Side-chain substitutions in a minibinder against a hemerythrin-like protein

The target was a hemerythrin-like domain-containing protein from Actinomycetes.

Target sequence: MTVLLPGQAAAPEGPADLRMMYVMHHGFRRDLTHFCIAVRRTPFSDGRTWRALLARWDLVSTVLHDHHHKEDVVLWPLLRMRAEADGDAHALAVLDAMDTEHDQIDPLLLRVRAGLEAMTIGAGTPDRETLTLAVDEAYAGLTGHLSHEERDANVVLQARIGGEEWDHLERTKLRGGMSARELTQMLPWAFKDLPDPMASELLAEAPLPLRAMLRIGRRRFQRLDDAAFVAVPAGTTVGTSLVR

Starting binder sequence: DIMEDIYDFLEAMMEVKNAEDAKELRKQYVEKIEEYREDNDDDDDDSEELEDLFDEILDMFDSLIEKLENQ

Folding the sequences together gives this model.
Amino acid sequence: MTVLLPGQAAAPEGPADLRMMYVMHHGFRRDLTHFCIAVRRTPFSDGRTWRALLARWDLVSTVLHDHHHKEDVVLWPLLRMRAEADGDAHALAVLDAMDTEHDQIDPLLLRVRAGLEAMTIGAGTPDRETLTLAVDEAYAGLTGHLSHEERDANVVLQARIGGEEWDHLERTKLRGGMSARELTQMLPWAFKDLPDPMASELLAEAPLPLRAMLRIGRRRFQRLDDAAFVAVPAGTTVGTSLVR
Amino acid sequence: DIMEDIYDFLEAMMEVKNAEDAKELRKQYVEKIEEYREDNDDDDDDSEELEDLFDEILDMFDSLIEKLENQ
């Protein structure tokens, strides 16, 4: 039984173990919440923090791009083929929406990056306002997309991919398609703020080399994360800044 | 660069399919870290964290070999 992490819209029942996908979605929502807060609160003169925010944005953008790319190349085409064989027009419409939403997200990420870059060179109030709007738009666009995937695309997935088949795809085409260097960067990011029982369970089930990769990457990630989010209160949960 | 070698060994561990190949890979790993130790004087070595990592990976090889032998 999958327990929903903060902000997640649904976890449809089915044979595929989607826990790692939901861990990834947790990281994306977490980061966008933290960026919404950080861009509002970081002092204009704090160039060190703005440079760390830019580097931290590049980390999440890289992880998100890889996540979406693998969906676009591996997962959605498989599901589309099977939905066509079933004659399921609704499933096909959901999958078409997933493709469209990925294309719409890329320019949002680029606008945030441009805004963060401007802040690293001493920009002022109008540039912060532009960046804040860009981050809010990226947050809304991404969280809407993730919710749509969780509610609807994952229903399509659970109806068409068996548990053993999903485990094979994840091992060989999704996670297994990443280099050790890429995994070393992604794993500390993915595990940040996970409940201890969930993190322990996932690590106990993972191939042993992944534990080493997590250990190798943890210190560098923690230094970057601390430097970027110095203005974000500890314990900040998904969506906190956008309510207030 | 020892970290690049470590990444290569971790990737190879993910792909090895039998105990004999895992034992050969372990041997190559031991040779590589011994080579590193010879090139880096112990008197200047504050890298206790790196030595702990070497030992952890060696334990992983042993666990992998045991798992593969029991298939």

Nobody measured binding here, and every structure and outcome below came from a computational prediction.

The first round made the substitution D52E in the binder's third helix, and relative to the running best, at this point the starting design, predicted binding was about unchanged. Asp52 had only grazed the target's Arg215. Glutamate carries the same charge one carbon farther from the backbone, and it reached that arginine to form a salt bridge. Such pairs often gain little on a protein surface, because both charges were already well accommodated by water. Asp52 stayed.

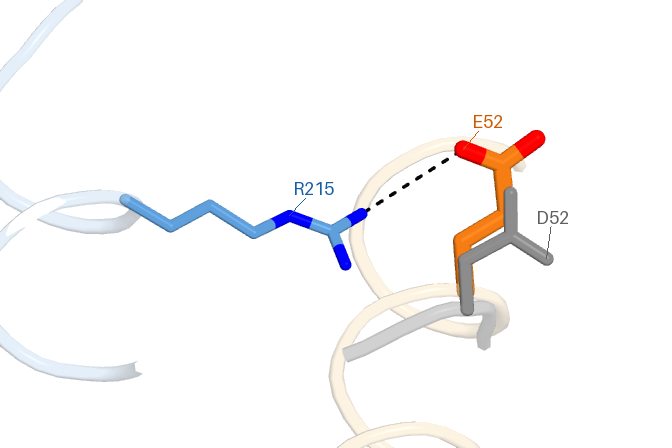
D52E beside the target's Arg215, with the old side chain in gray, the new one in orange and target residues in blue. Throughout, dashed lines are the polar contacts of just the one model drawn; a bond that most other predictions lack is treated as absent in the text.

With L53Q, one position along, recognition of the target was expected to deteriorate. The binder's Leu53 had rested against both Arg215 and Ile216 of the target, whereas glutamine kept only Ile216. Elsewhere, the binder's Glu49 gained a salt bridge to target Arg223 and its Ile57 met Ile216, but its Met3 left Ile216 and its Leu10 left target Pro209 and Ala212. A polar amide probably suited this greasy spot poorly, and the new contacts apparently did not make up for the looser fit of the first helix.

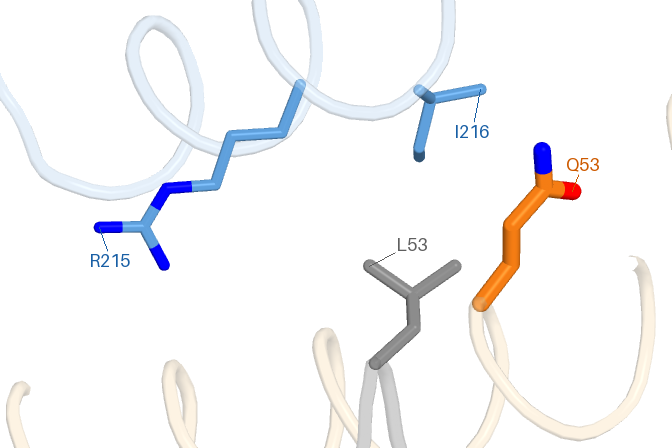
L53Q with the target's Arg215 and Ile216.

Versus the running best, the L53T variant was probably the weaker binder. Threonine also held on to the target's Ile216 and lost Arg215. The binder's Glu49 came to lie against target Arg219, while its Met3, Met14 and Met60 lost touch with target Ile216, Pro207 and Arg211, respectively. Threonine is shorter than leucine and partly polar, so either property could have been responsible.

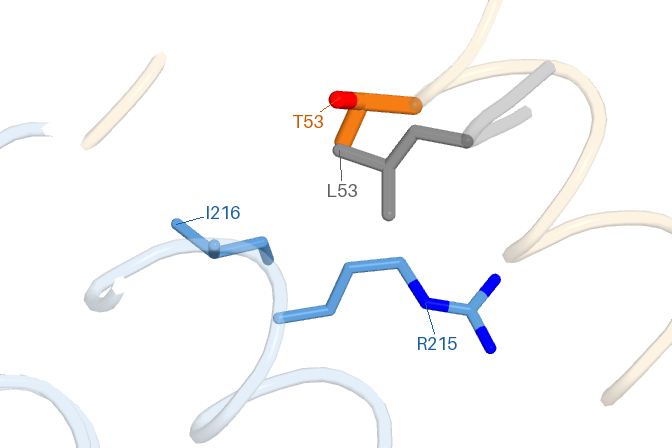
L53T with the target's Arg215 and Ile216.

The next round tried L53V, and modelled binding fell below that of the running best. Valine is entirely nonpolar, yet it too touched the target's Ile216 without reaching Arg215. The binder's Met3 again came off Ile216, its Leu10 came off target Ala212, and its Met14 came off target Pro207. Taken together, the substitutions at position 53 suggested that leucine's particular length and nonpolar shape mattered, both for covering the arginine's side chain and for seating the first helix. Leu53 was retained.

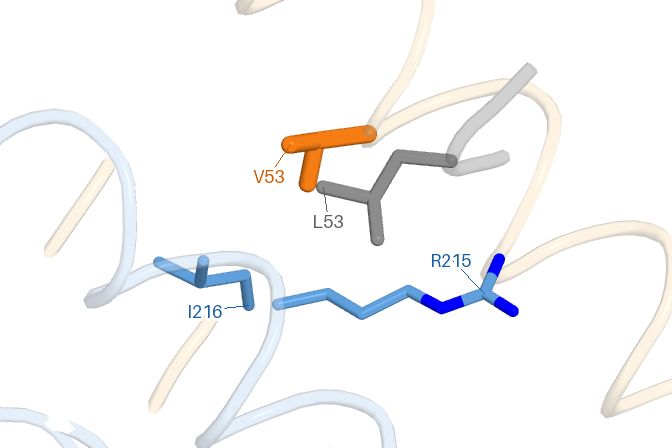
L53V with the target's Arg215 and Ile216.

Making E11D in the binder's first helix was predicted to improve recognition of the target. Glu11 had lain against the target's Ala180 and hydrogen-bonded to its backbone, and Asp11 did the same, so the contacts alone did not explain the gain. One possibility is that the shorter acid gave up less freedom of movement to make the same bond. E11D was carried forward into the running best.

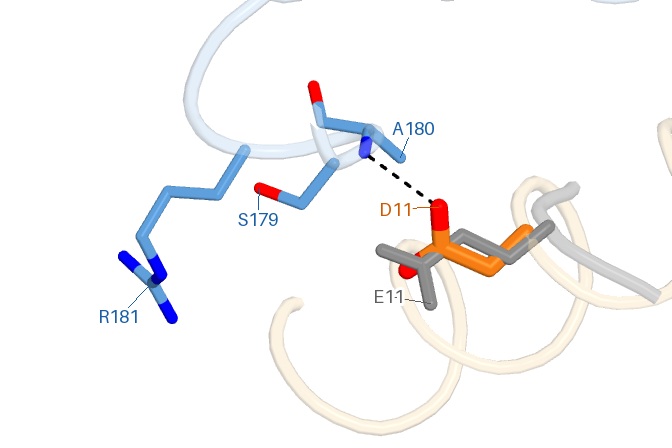
E11D with the target's Ser179, Ala180 and Arg181.

Against that design, the M60L variant came out as the likely stronger binder. Met60, in the binder's third helix, had touched the target's Leu208, Arg211 and Ala212. Leucine kept Leu208 and Ala212 but gave up Arg211, and a backbone hydrogen bond between binder Glu49 and target Arg215 also disappeared. The prediction therefore improved even as contacts were lost. Leucine is less flexible than methionine and sits comfortably in helices, so it may have fitted the nonpolar part of this patch more economically. M60L joined E11D in the running best.

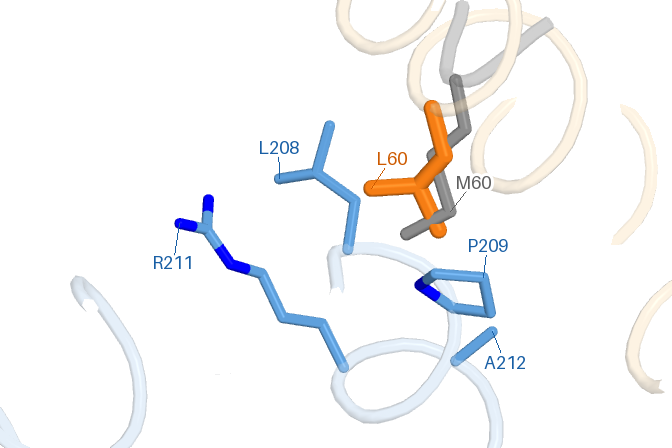
M60L with the target's Leu208, Pro209, Arg211 and Ala212.

For D46E, computed binding stayed about level with the running best. Position 46 lies in the binder's third helix, and neither aspartate nor glutamate made a lasting contact with the target from there. Lengthening an acid that had no partner seemingly gave the interface nothing to respond to, and Asp46 stayed.

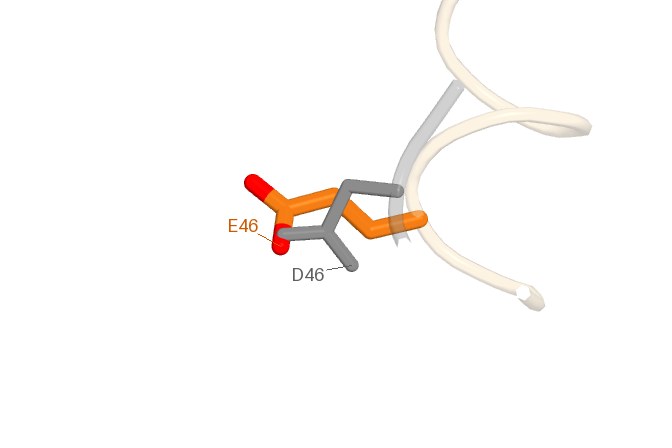
D52's neighbour along the third helix, position 46, shown for D46E with no target residue near enough to be drawn.

With D52S, recognition of the target was expected to improve. Where the binder's Asp52 had only brushed the target's Arg215, serine hydrogen-bonded to it, and the binder's Glu49 now formed a salt bridge with the same arginine. Glutamate at position 52 had reached Arg215 earlier without any predicted benefit, so merely making contact was unlikely to be the explanation. A small, neutral hydroxyl may have helped position the arginine without competing with the binder's nearby acids, Glu49 and Glu56. D52S was added to the running best.

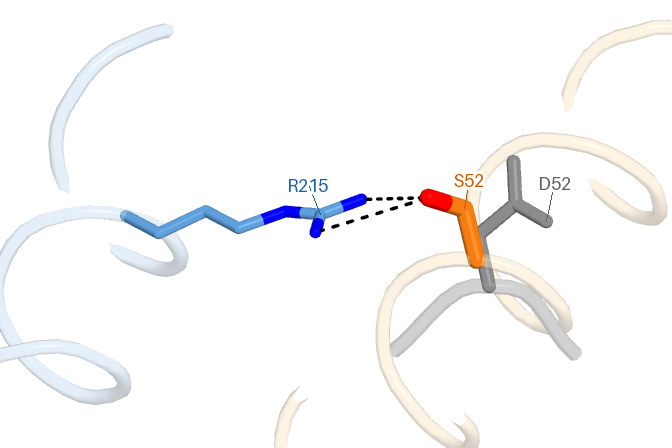
D52S with the target's Arg215.

Versus the updated running best, the M3V variant was probably a much weaker binder. Met3, near the start of the binder's first helix, had reached the target's Ile216, while valine made no stable contact with the target. In the third helix, Glu56 also stopped lying along target Arg215, and Leu60 lost target Ala212. Valine was presumably too short to span the gap, and the losses on another helix hinted that Met3 helped to seat the binder as a whole. Methionine was kept.

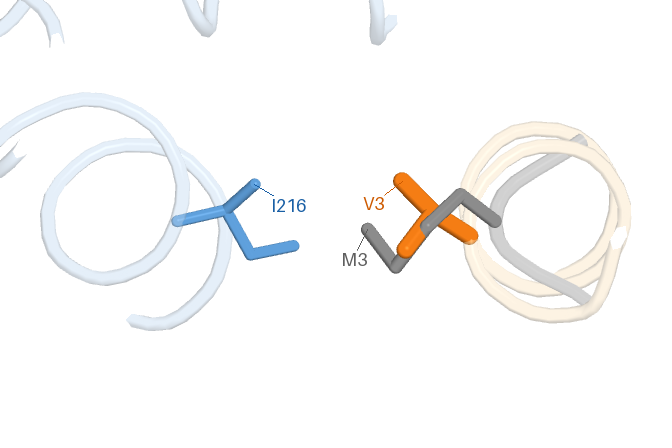
M3V with the target's Ile216.

The substitution S63T left predicted binding essentially where it was. Ser63, farther along the binder's third helix, had been in marginal contact with the target's Leu208, and threonine, with its extra methyl group, settled against that leucine. The pairing was chemically sensible, but a small addition at the rim of the interface was apparently too little to matter. The running best kept Ser63.

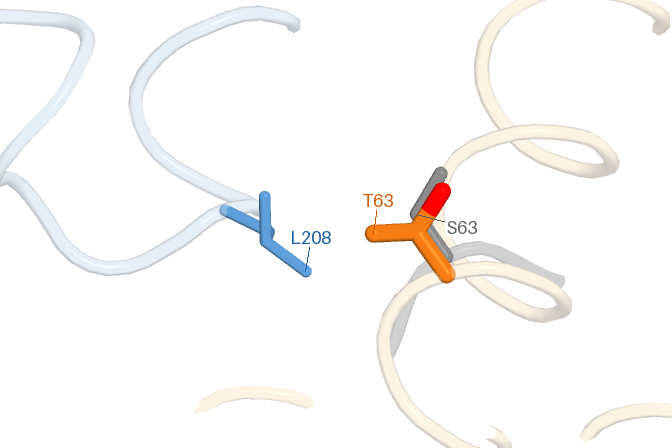
S63T with the target's Leu208.

When D11S was made, modelled recognition of the target deteriorated. The binder's Asp11 had both leaned on the target's Ala180 and hydrogen-bonded to its backbone, whereas serine lost the bond and scarcely reached the alanine. The binder's Met14 also lost its contact with target Met213. Both acids tried here had made the backbone bond, which suggested that the site wanted a carboxylate and that a short hydroxyl could not stand in for one. Asp11 remained.

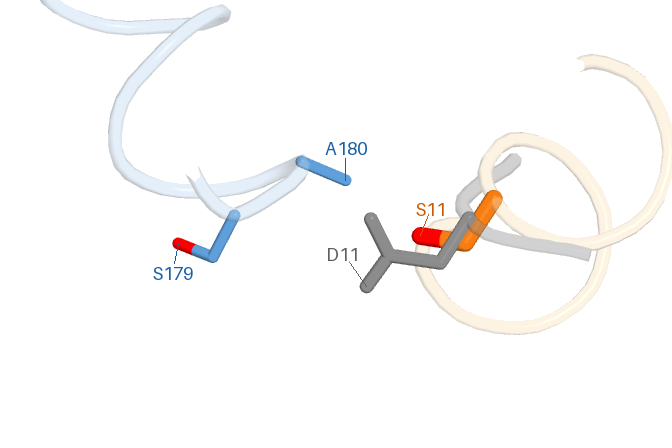
D11S with the target's Ser179 and Ala180.

The E15V variant was probably about as good a binder as the running best. Position 15, in the binder's first helix, had no persistent contact with the target as either glutamate or valine. The salt bridge between binder Glu49 and target Arg215 vanished in this model, with no clear predicted cost, which was a reason not to give that one interaction too much weight. Glu15 stayed.

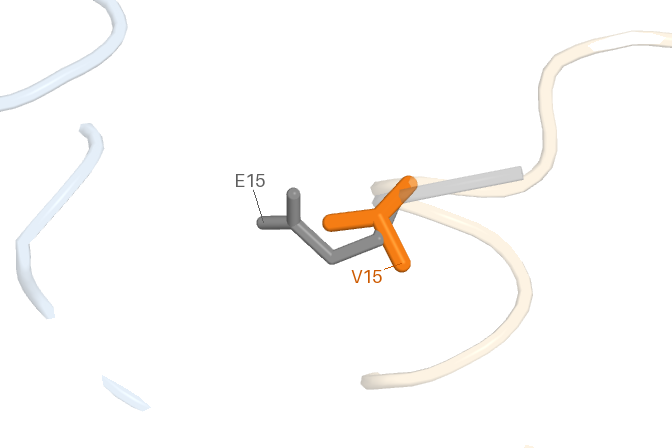
E15V, with no target residue near enough to be drawn.

For E4D, predicted binding held about steady relative to the running best. Glu4, in the binder's first helix, had formed a salt bridge with the target's Arg181 in the starting design, but by this stage it only skimmed that residue. Aspartate restored the bridge. As with D52E, pairing an acid with an arginine brought no evident return, and the substitution was not adopted.

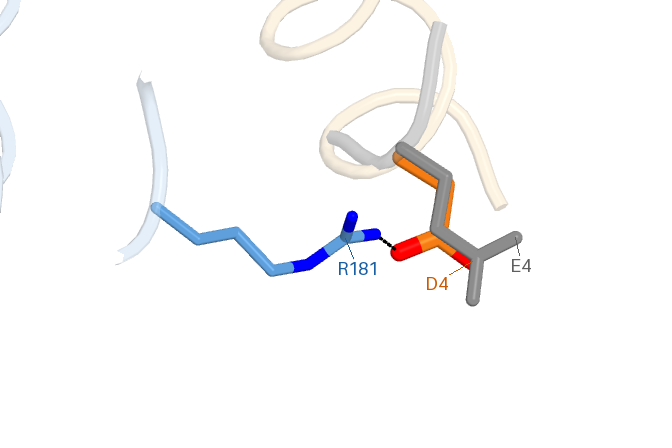
E4D with the target's Arg181.

With E49M, in the binder's third helix, recognition of the target was expected to worsen. Glu49 had formed a salt bridge with the target's Arg215. Methionine could not, and the residue instead made a backbone hydrogen bond with Arg215 and lay against target Arg219. An acid plausibly suited this arginine-rich stretch better than a nonpolar chain did. Since the same bridge had been lost harmlessly with E15V, the cost may have come more from removing the negative charge than from breaking that particular pair. Glu49 was kept.

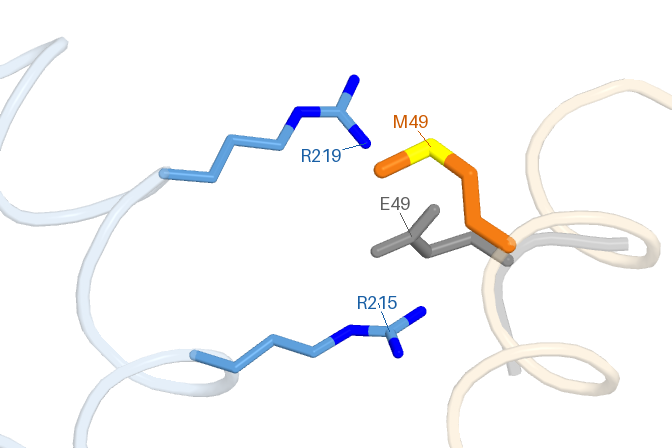
E49M with the target's Arg215 and Arg219.

Versus the running best, the E4N variant was likely an equally good binder. Asparagine replaced the faint contact between the binder's Glu4 and the target's Arg181 with a hydrogen bond. A neutral amide thus did about as well as either acid, suggesting that negative charge was not needed at this position. Glu4 stayed.

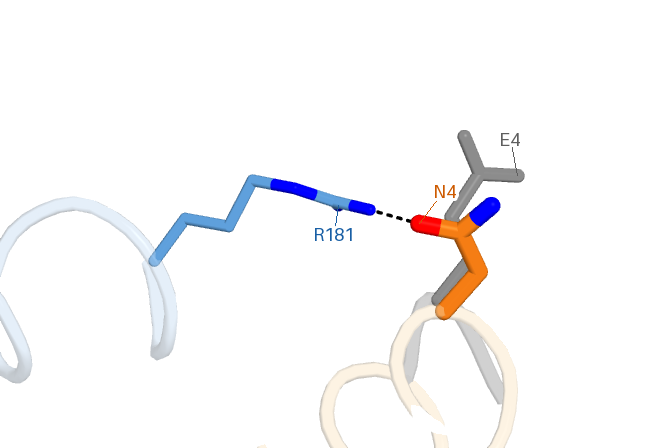
E4N with the target's Arg181.

The round with E4R gave about the same computed binding as the running best. In place of glutamate's light touch, the binder's new arginine put a positive charge close to the target's Arg181, which would ordinarily be repulsive. Acidic, neutral and basic residues had now all fared alike here, so the position was probably exposed enough for water and side-chain movement to soften such effects. The running best was unchanged.

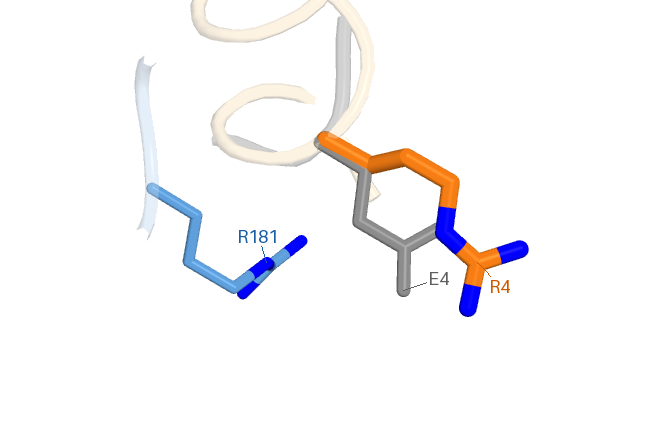
E4R with the target's Arg181.

Making M14V in the binder's first helix was predicted to weaken recognition of the target sharply. Met14 had spread across the target's Pro207, Pro209, Leu210 and Met213, and valine retained only Pro209. A long, flexible, nonpolar side chain can follow an uneven hydrophobic surface, while a short one that branches near the backbone probably left most of it uncovered. As at positions 3 and 53, valine did not replace a longer hydrophobic residue well, and Met14 stayed.

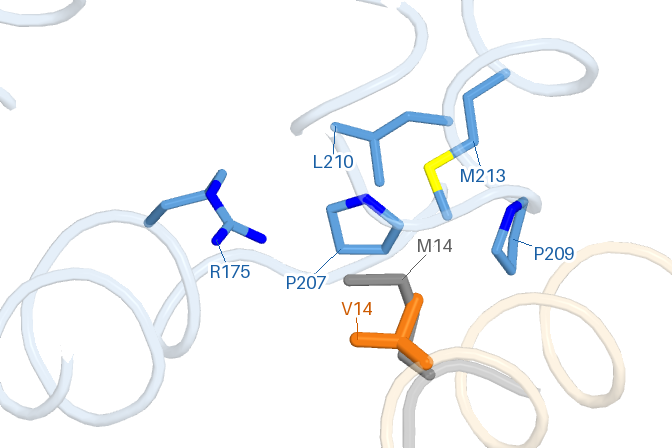
M14V with the target's Arg175, Pro207, Pro209, Leu210 and Met213.

Versus the running best, the D11K variant was probably a far weaker binder. Lysine abandoned Asp11's contact and hydrogen bond with the target's Ala180 and bonded instead to the backbone of target Gly176 and Met178. The binder's Met3 and Tyr7 both lost target Ile216, and its Glu49 lost the salt bridge to target Arg215. Lysine donates hydrogen bonds where a carboxylate accepts them, so it needed different partners, and reaching them may have drawn the first helix away from its hydrophobic contacts. Asp11 was retained.

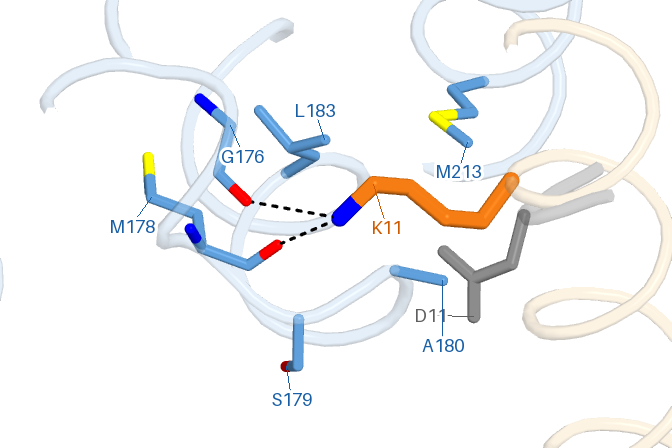
D11K with the target's Gly176, Met178, Ser179, Ala180, Leu183 and Met213.

The best design overall carried E11D, M60L and D52S. It was predicted to bind far better than the starting design, and its interface was modelled with confidence.

Final binder sequence: DIMEDIYDFLDAMMEVKNAEDAKELRKQYVEKIEEYREDNDDDDDDSEELESLFDEILDLFDSLIEKLENQ

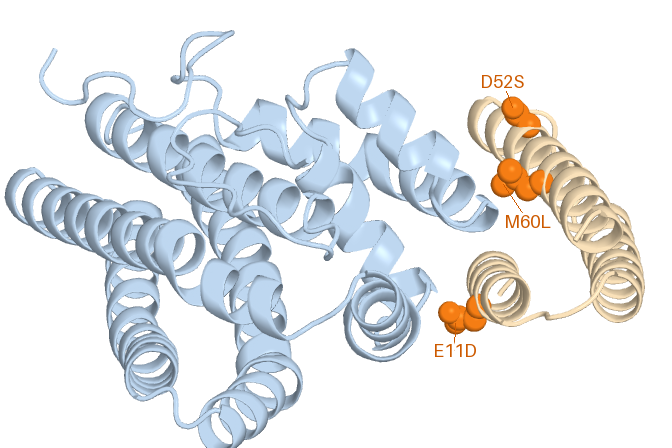
The whole final complex, with the target in pale blue, the binder in pale orange and the side chains that differ from the start as orange spheres.

For this target, the predictions favored nonpolar side chains long enough to cover the surface from Pro207 to Ile216. On the binder, that meant methionine at 3 against target Ile216, methionine at 14 across target Pro207, Pro209, Leu210 and Met213, leucine at 53 against target Arg215 and Ile216, and leucine at 60 against target Leu208 and Ala212. The binder's Tyr7, Leu10 and Met13 also lay against the target in the final model, though they were never varied.

Among the polar positions, the predictions favored aspartate at binder position 11 for the backbone of target Ala180, and serine at 52 with glutamate at 49 around target Arg215, which the untested Glu56 of the binder also engaged. Binder positions 4, 15, 46 and 63 were indifferent to the substitutions tried, even those that added a contact. The changes predicted to hurt, and so the ones to avoid, were valine at 3, 14 or 53, a polar residue at 53, methionine at 49, and serine or especially lysine at 11.